A phenylalanine sits in a surface loop of our target, next to a leucine, offering a binder an oily handhold. The target is the glutathione peroxidase homolog BsaA from Staphylococcus epidermidis.

Here is its sequence: MSIYDIAVENYDGSTYLLKRYKGKVLIIVNTATNCTLNDQFNKLEMLYKKYHKYGLEILSFPCNDFNNQEPGLIKDIYRVYKYKFGITFPIHAKINVNGEHEHPLYTLLKCKQPGLFGSQIKWNFTKFVVDQQGNIVKRFLPCDNPNQMEKLIRQLLK

We start from this 63-residue minibinder: SEYEELIRLVEERFKGKESPRQARRNDKAIRIARRLLRSGDPDLRAIGKDLLEELLRRARRAQ

The two are predicted to dock like this:
């Protein structure tokens, strides 16, 4: 199964296939506003601003799976992303990333990049990088600073 | 500390049972877990605990 065959839901409920991003480098990240790692929002936004015009997209997926750090309705969450954290990259509907109700996107990501500690997503701000052909090329731990992705992003965009 | 003894147990269980590639991966994983468990940040410590639990599961399977 290709990542481009997977459907995702925007914050507003509209659904689309990831194939719209063929030819782009993707960062896919599960996020939470109440996490102590939320300074990563700013770092992700800086990467987005720097590389979006060169073909980088960042796809954020609000997720409440870890210590209830993303509670509430998506419309309220969206406002926090936009107005508190200044996020301009795409924001999607809340999803589960582990367990019986995990989103098919995360089933694929975990299968292709199981990581050092097994396939399960370990916390908020787990990051996956996808190349322009839809290959899931690397997984970054929650504790990995987004700036660590920059070298790989530059390599893929050239 | 309690976590350091568990980390040593993981290291002992892996000793001599790994390919060179597996050894490099396990060493990296242990360094990350140790660093996170020492953090003053409770979310980073929670991540470290979960990583250590995974390492312990692997160590038991290595017998």
């Amino acid at each position: 199964m290709s990542i481009y065959d997977i459907a995702v839901e925007n914050y507003d409920g509209s659904t689309y296939l990831l194939k719209r991003y063929k030819g782009k480098v993707l960062i896919i990240v599960n996020t939470a506003t109440n996490c102590t790692l939320n300074d990563q929002f700013n770092k992700l936004e800086m990467l987005y601003k720097k590389y979006h015009k060169y073909g980088l997209e960042i796809l954020s997926f609000p997720c409440n799976d870890f210590n209830n750090q993303e509670p509430g309705l998506i419309k309220d969450i969206y406002r926090v992303y936009k107005y508190k954290f200044g996020i301009t990259f795409p924001i999607h509907a809340k999803i589960n990333v582990n367990g019986e109700h995990e989103h098919p996107l995360y089933t694929l990501l975990k299968c292709k990049q199981p990581g050092l500690f097994g396939s399960q997503i370990k916390w908020n701000f787990t990051k996956f990088v996808v190349d322009q052909q839809g290959n899931i090329v690397k997984r970054f731990l929650p504790c990995d600073n987004p700036n660590q992705m920059e070298k790989l992003i530059r390599q893929l965009l050239k | 500390s309690e976590y350091e003894e568990l980390i040593r147990l993981v290291e002992e269980r892996f000793k001599g049972k790994e390919s060179p590639r597996q050894a490099r991966r396990n060493d990296k994983a242990i360094r990350i877990a140790r660093r996170l468990l020492r953090s003053g940040d409770p979310d980073l410590r929670a991540i470290g605990k979960d990583l250590l639990e995974e390492l312990l599961r692997r160590a038991r399977r290595a017998q």

All the structures and binding changes we discuss are computer predictions, not laboratory measurements.

The binder's second helix lies against target L116, F117, L141 and C143. The following loop meets target T36, and the third helix runs past W123 and K122 back to F117. Each variant is made from the best design so far, the reference, and compared with it.

We begin with the binder mutations L44->A and E54->S, which come out behind in the prediction. In the third helix, L44 rests on target L37 and E54 on target F117. Shorter side chains plausibly give up that packing, but the variant has no reliable placement to inspect.

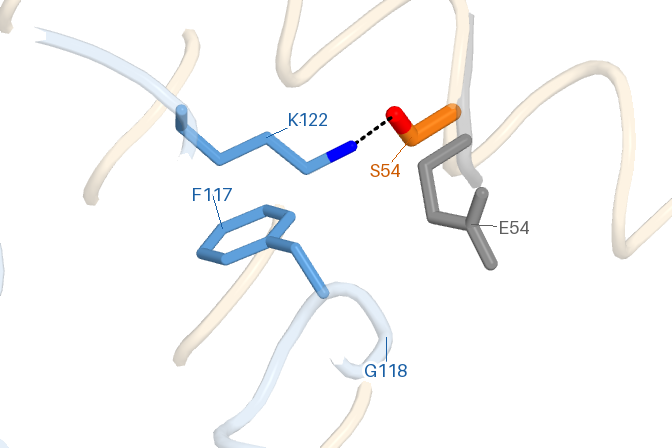
Here is E54->S, with the old side chain gray, the new one orange, and target F117, G118 and K122 blue. Here and below, any dashes link polar atoms that lie close in one sampled model; a bond that most other predictions lack is treated as absent in the text.

Pairing R25->I with A46->V is disfavored by the calculation. R25, in the second helix, lies against target L116, and A46, in the third, against target W123. Both replacements branch near the backbone, which helices tend to dislike, though with the docking uncertain that is only a guess.

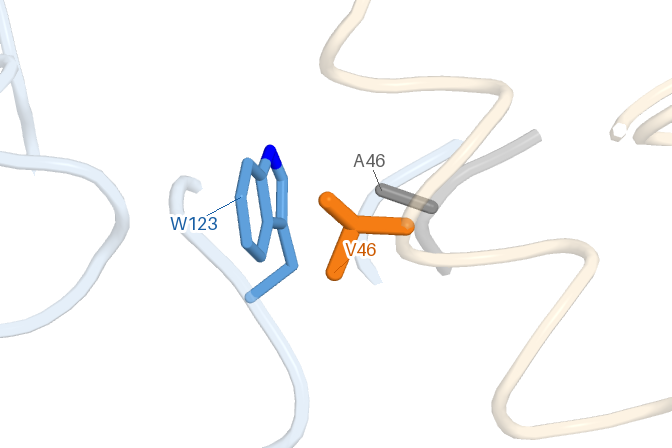
A46->V appears beside target W123.

With D41->N, predicted binding is slightly stronger, and this becomes the reference. The loop residue keeps its hydrogen bond to target T36, though it no longer packs there. A neutral amide may sit more comfortably near the binder's negatively charged D43.

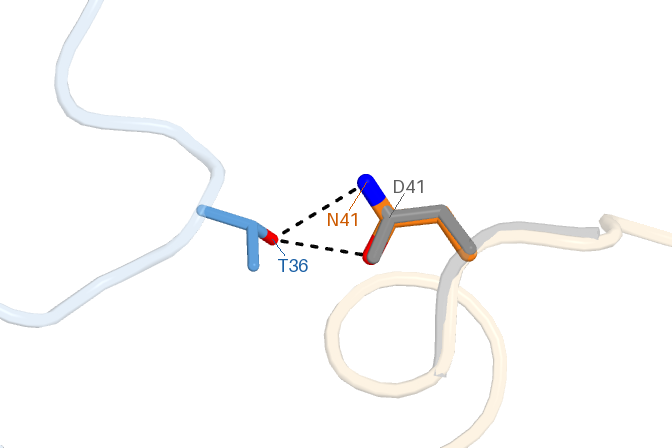
We see D41->N next to target T36.

Next come A29->L and N41->D, together far inferior by the score. A29 nestles against target L116 and F117, N41 bonds to target T36, and the variant finds no dependable pose. Since aspartate at 41 costs little alone, crowding by leucine is the likelier cause, although it is not tested separately.

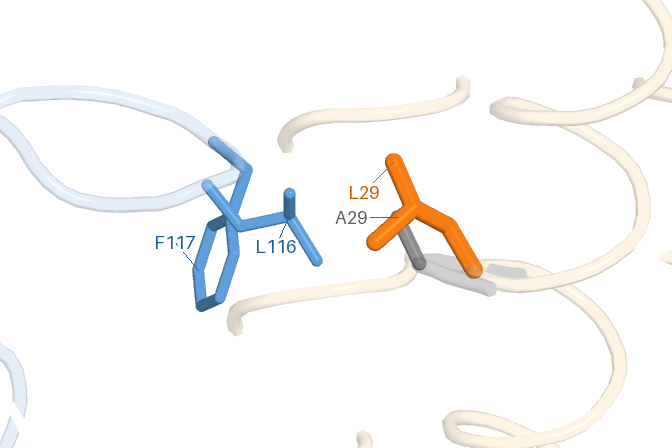
A29->L is drawn with target L116 and F117.

K28->F, in the second helix, is expected to hurt. The lysine leans on target L116, and where the phenylalanine would go is unresolved. A rigid ring may be a poor substitute for a flexible chain, even beside a hydrophobic partner.

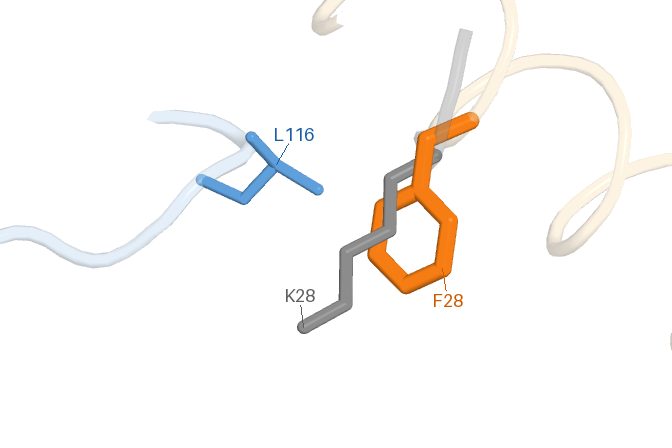
This view shows K28->F and target L116.

Combining R25->V with L51->Y leaves the prediction about level, so the reference stands. Valine only grazes target L116, where arginine packs. In the third helix, tyrosine keeps leucine's contacts with target F117 and K122 and adds L141, so a loss and a gain may cancel.

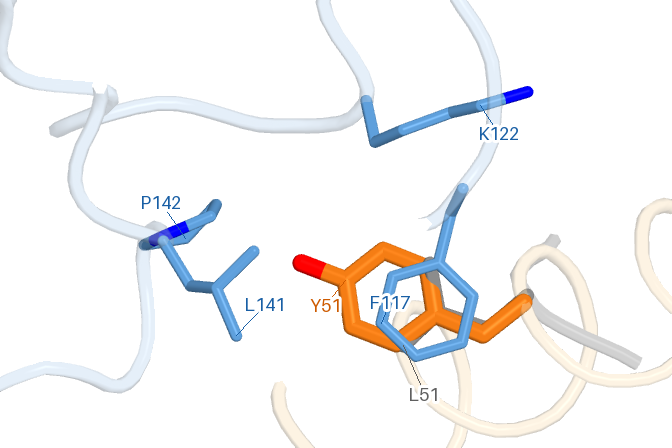
L51->Y is shown among target F117, K122, L141 and P142.

I32->L makes no real difference to the score and is set aside. Isoleucine packs from the second helix onto target F117 and L141, whereas leucine merely brushes L141 and C143. New hydrogen bonds may compensate, from binder R25 to the target backbone at G115 and L116, and from binder D43 to target W123.

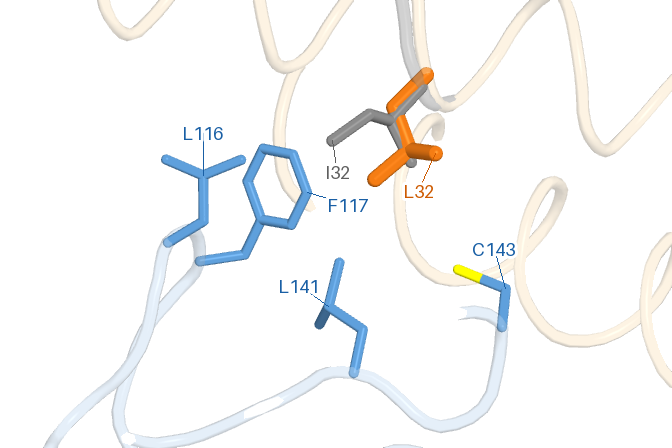
Target L116, F117, L141 and C143 accompany I32->L.

For R58->L, the calculation is indifferent, and we keep arginine. Its hydrogen bond from the third helix to the backbone of target L116 disappears, and leucine finds no lasting partner. That bond apparently contributes little.

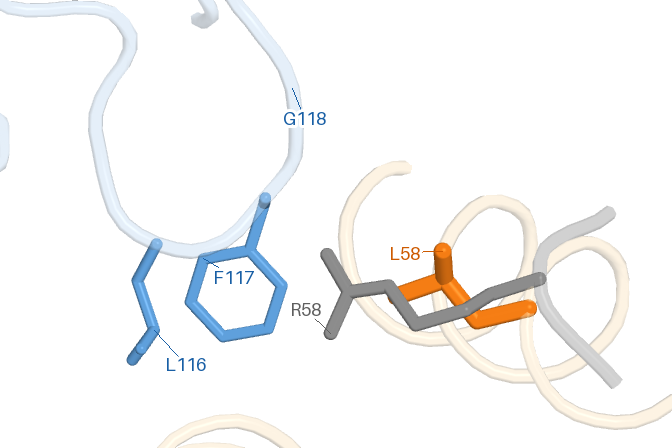
R58->L appears with target L116, F117 and G118.

D43->Q is strongly disfavored by the calculation. Early in the third helix, the aspartate hydrogen-bonds to target Q69 and to T36, including its backbone, while resting against W123. The variant cannot be placed with confidence. Glutamine, longer and uncharged, probably cannot reproduce that compact polar network.

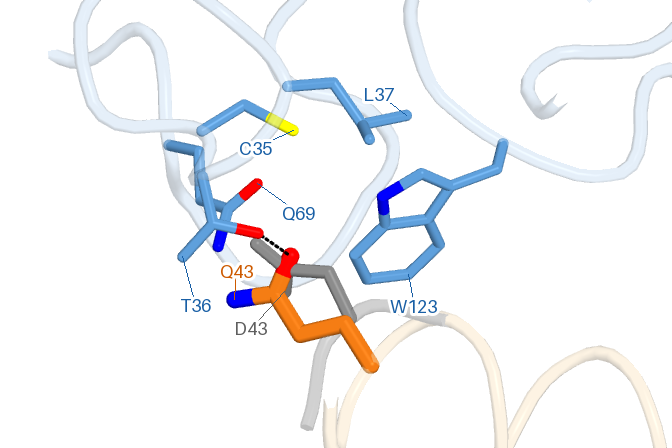
Around D43->Q we see target C35, T36, L37, Q69 and W123.

With L51->K and E54->Y, predicted binding is far weaker. Both original residues touch target F117, and L51 also meets target K122. A lysine there would bring positive charge beside a nonpolar ring and another lysine, but the new pose is unreliable and either mutation could be responsible.

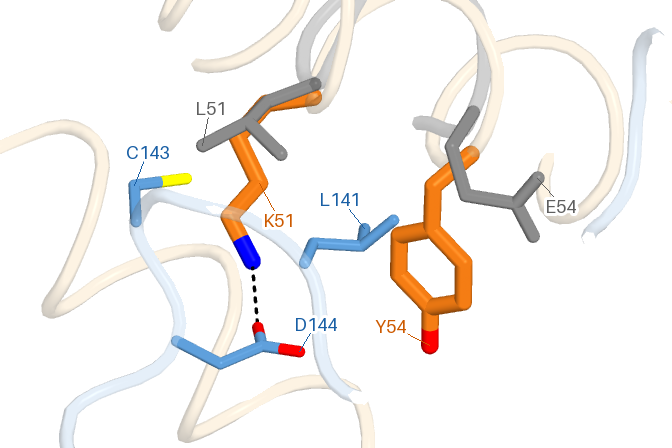
L51->K and E54->Y are shown with target L141, C143 and D144, the old binder overlaid on the new pose.

L51->W alone is inferior by the score. Tryptophan keeps target F117 and trades K122 for L141. Elsewhere, binder R25 leaves target L116, and binder D43 loses its packing and backbone hydrogen bond at target T36. The bulky ring seems to push the binder out of register.

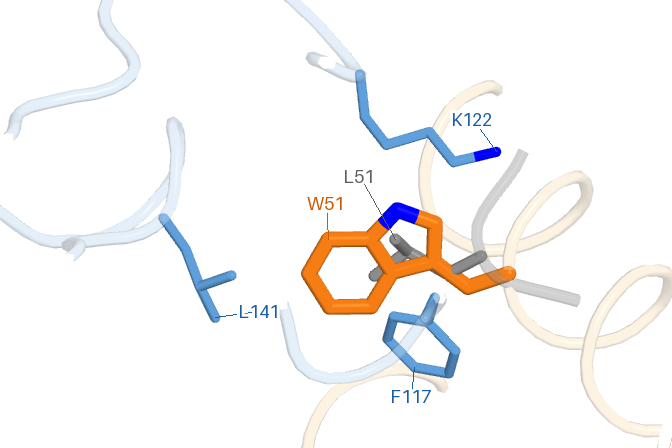
L51->W is drawn beside target F117, K122 and L141.

Now take A46->N with D50->V, which comes out ahead in the prediction and becomes the reference. In the third helix, asparagine stays against target W123, as alanine does. D50 by this point only skims target K122 and W123, while valine packs against K122, perhaps suiting its hydrocarbon stem. Binder D43 also gains a hydrogen bond to W123. We cannot divide the credit between the mutations.

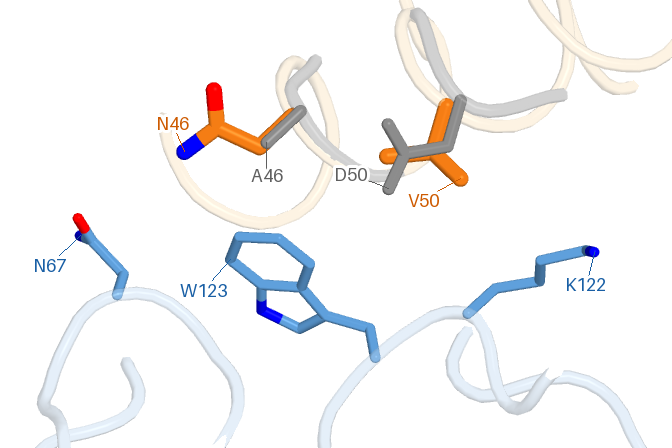
A46->N and D50->V appear with target N67, K122 and W123.

R25->K scores about the same and is not kept. Either long, positive side chain lies on target L116, and the loss of binder A29's contact with that leucine has no evident cost.

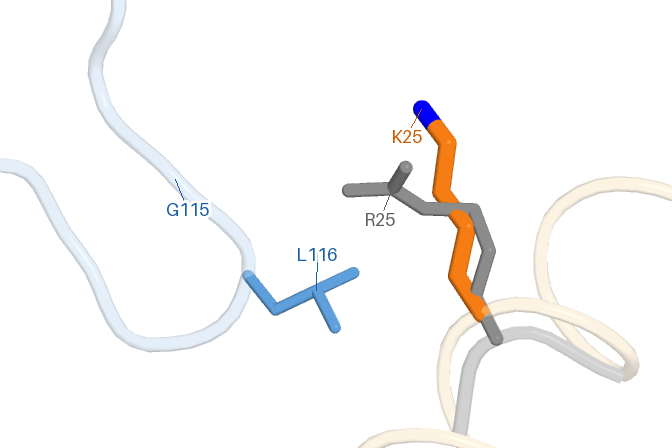
Here R25->K is seen with target G115 and L116.

Together, A29->I and L51->Y are expected to hurt. Both positions keep their partners, but binder R25 and K28 come off target L116, and binder I32 comes off target F117, while binder N41 gains a bond to the T36 backbone. Extra bulk at 29 may lift the second helix, which would fit the earlier leucine variant.

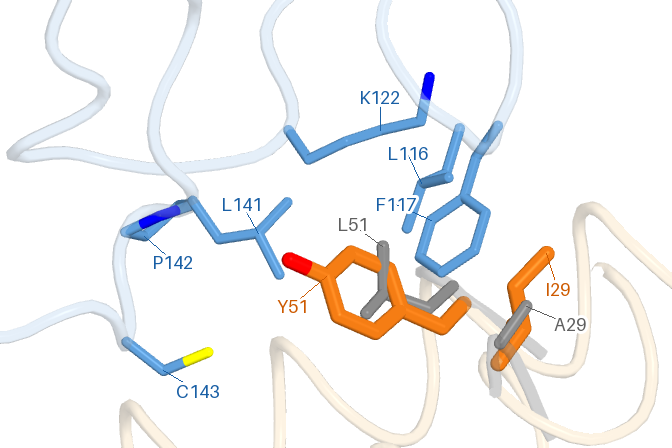
A29->I and L51->Y are shown with target L116, F117, K122, L141, P142 and C143.

L51->M with R58->Y leaves predicted binding essentially unchanged, and neither is retained. Methionine keeps target K122 but not F117, and tyrosine loses arginine's hold on target L116 and F117. The second helix exchanges some contacts, with R25 and N26 now meeting target F117, which may offset the losses.

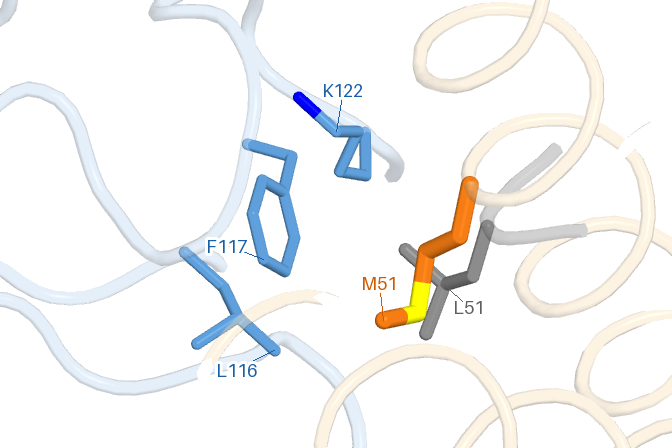
We see L51->M with target L116, F117 and K122.

I47->L with L51->M is favored by the calculation, and both enter the reference. In the third helix, leucine keeps isoleucine's contacts with target W123 and P142 and adds K122 and C143. Methionine holds target F117 and swaps K122 for L141. The broader packing at 47 is a plausible explanation, though the two may work together.

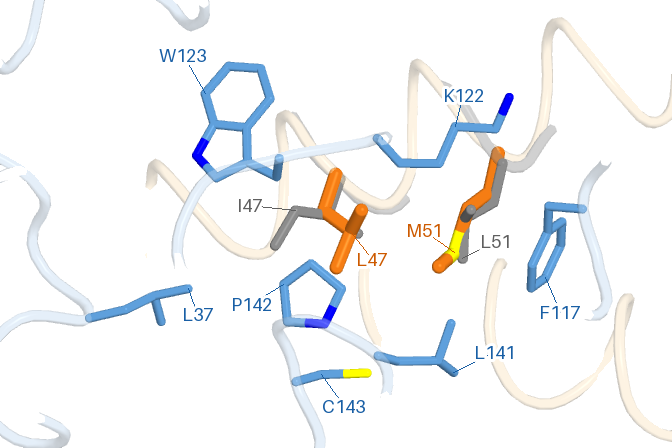
I47->L and L51->M appear among target L37, F117, K122, W123, L141, P142 and C143.

M51->Y comes out slightly ahead in the prediction and is kept. Tyrosine stays on target F117 and touches K122 instead of L141, while binder R57 comes near the like-charged K122. Ring-to-ring packing may help, but the earlier tyrosine variants show no net gain, so any benefit may depend on the neighbors.

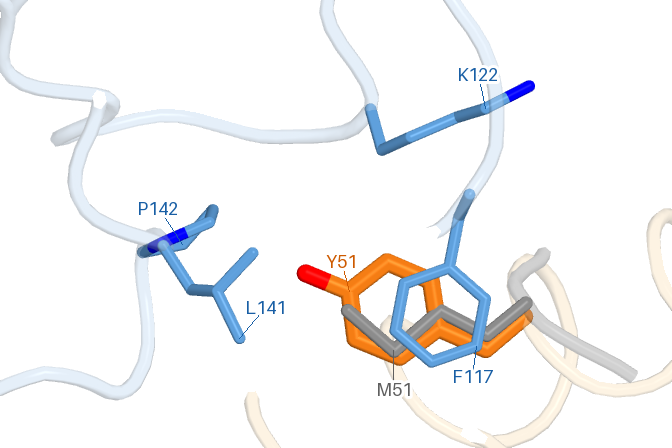
M51->Y is drawn with target F117, K122, L141 and P142.

That gives our best design, carrying D41->N, A46->N, I47->L, D50->V and L51->Y. It is far superior to the start by the score, with a confidently modelled interface.

Its sequence is: SEYEELIRLVEERFKGKESPRQARRNDKAIRIARRLLRSGNPDLRNLGKVYLEELLRRARRAQ

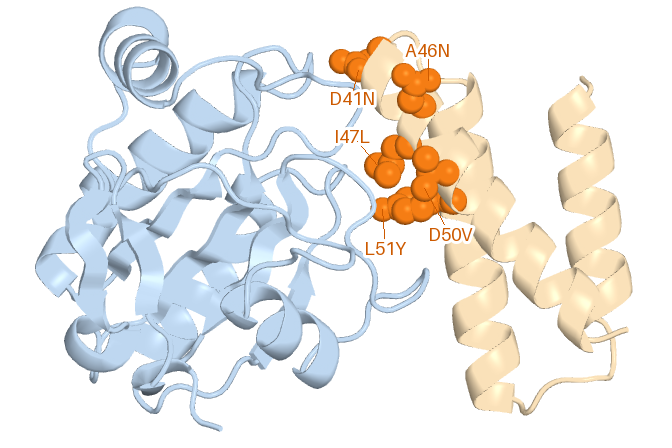
The whole final complex has the target in pale blue, the binder in pale orange, and side chains that differ from the start as orange spheres.

So what does this target want? At its polar end, around T36 and Q69, the predictions favor short hydrogen-bonding side chains on the binder: aspartate at 43 and, marginally, asparagine at 41. Across target K122, W123 and P142, they favor largely nonpolar packing, with leucine at 47 and valine at 50 alongside asparagine at 46, each tested only as part of a pair. Against target L116 and F117, they favor a small alanine at 29, lysine over phenylalanine at 28, and tyrosine or methionine at 51 when 47 is leucine.

Binder positions 25, 32 and 58 allow some latitude. The predictions argue against glutamine at 43 and tryptophan at 51 and, less certainly because the mutations come in pairs, against bulk at 29, positive charge at 51, and trimming 44 and 54 together.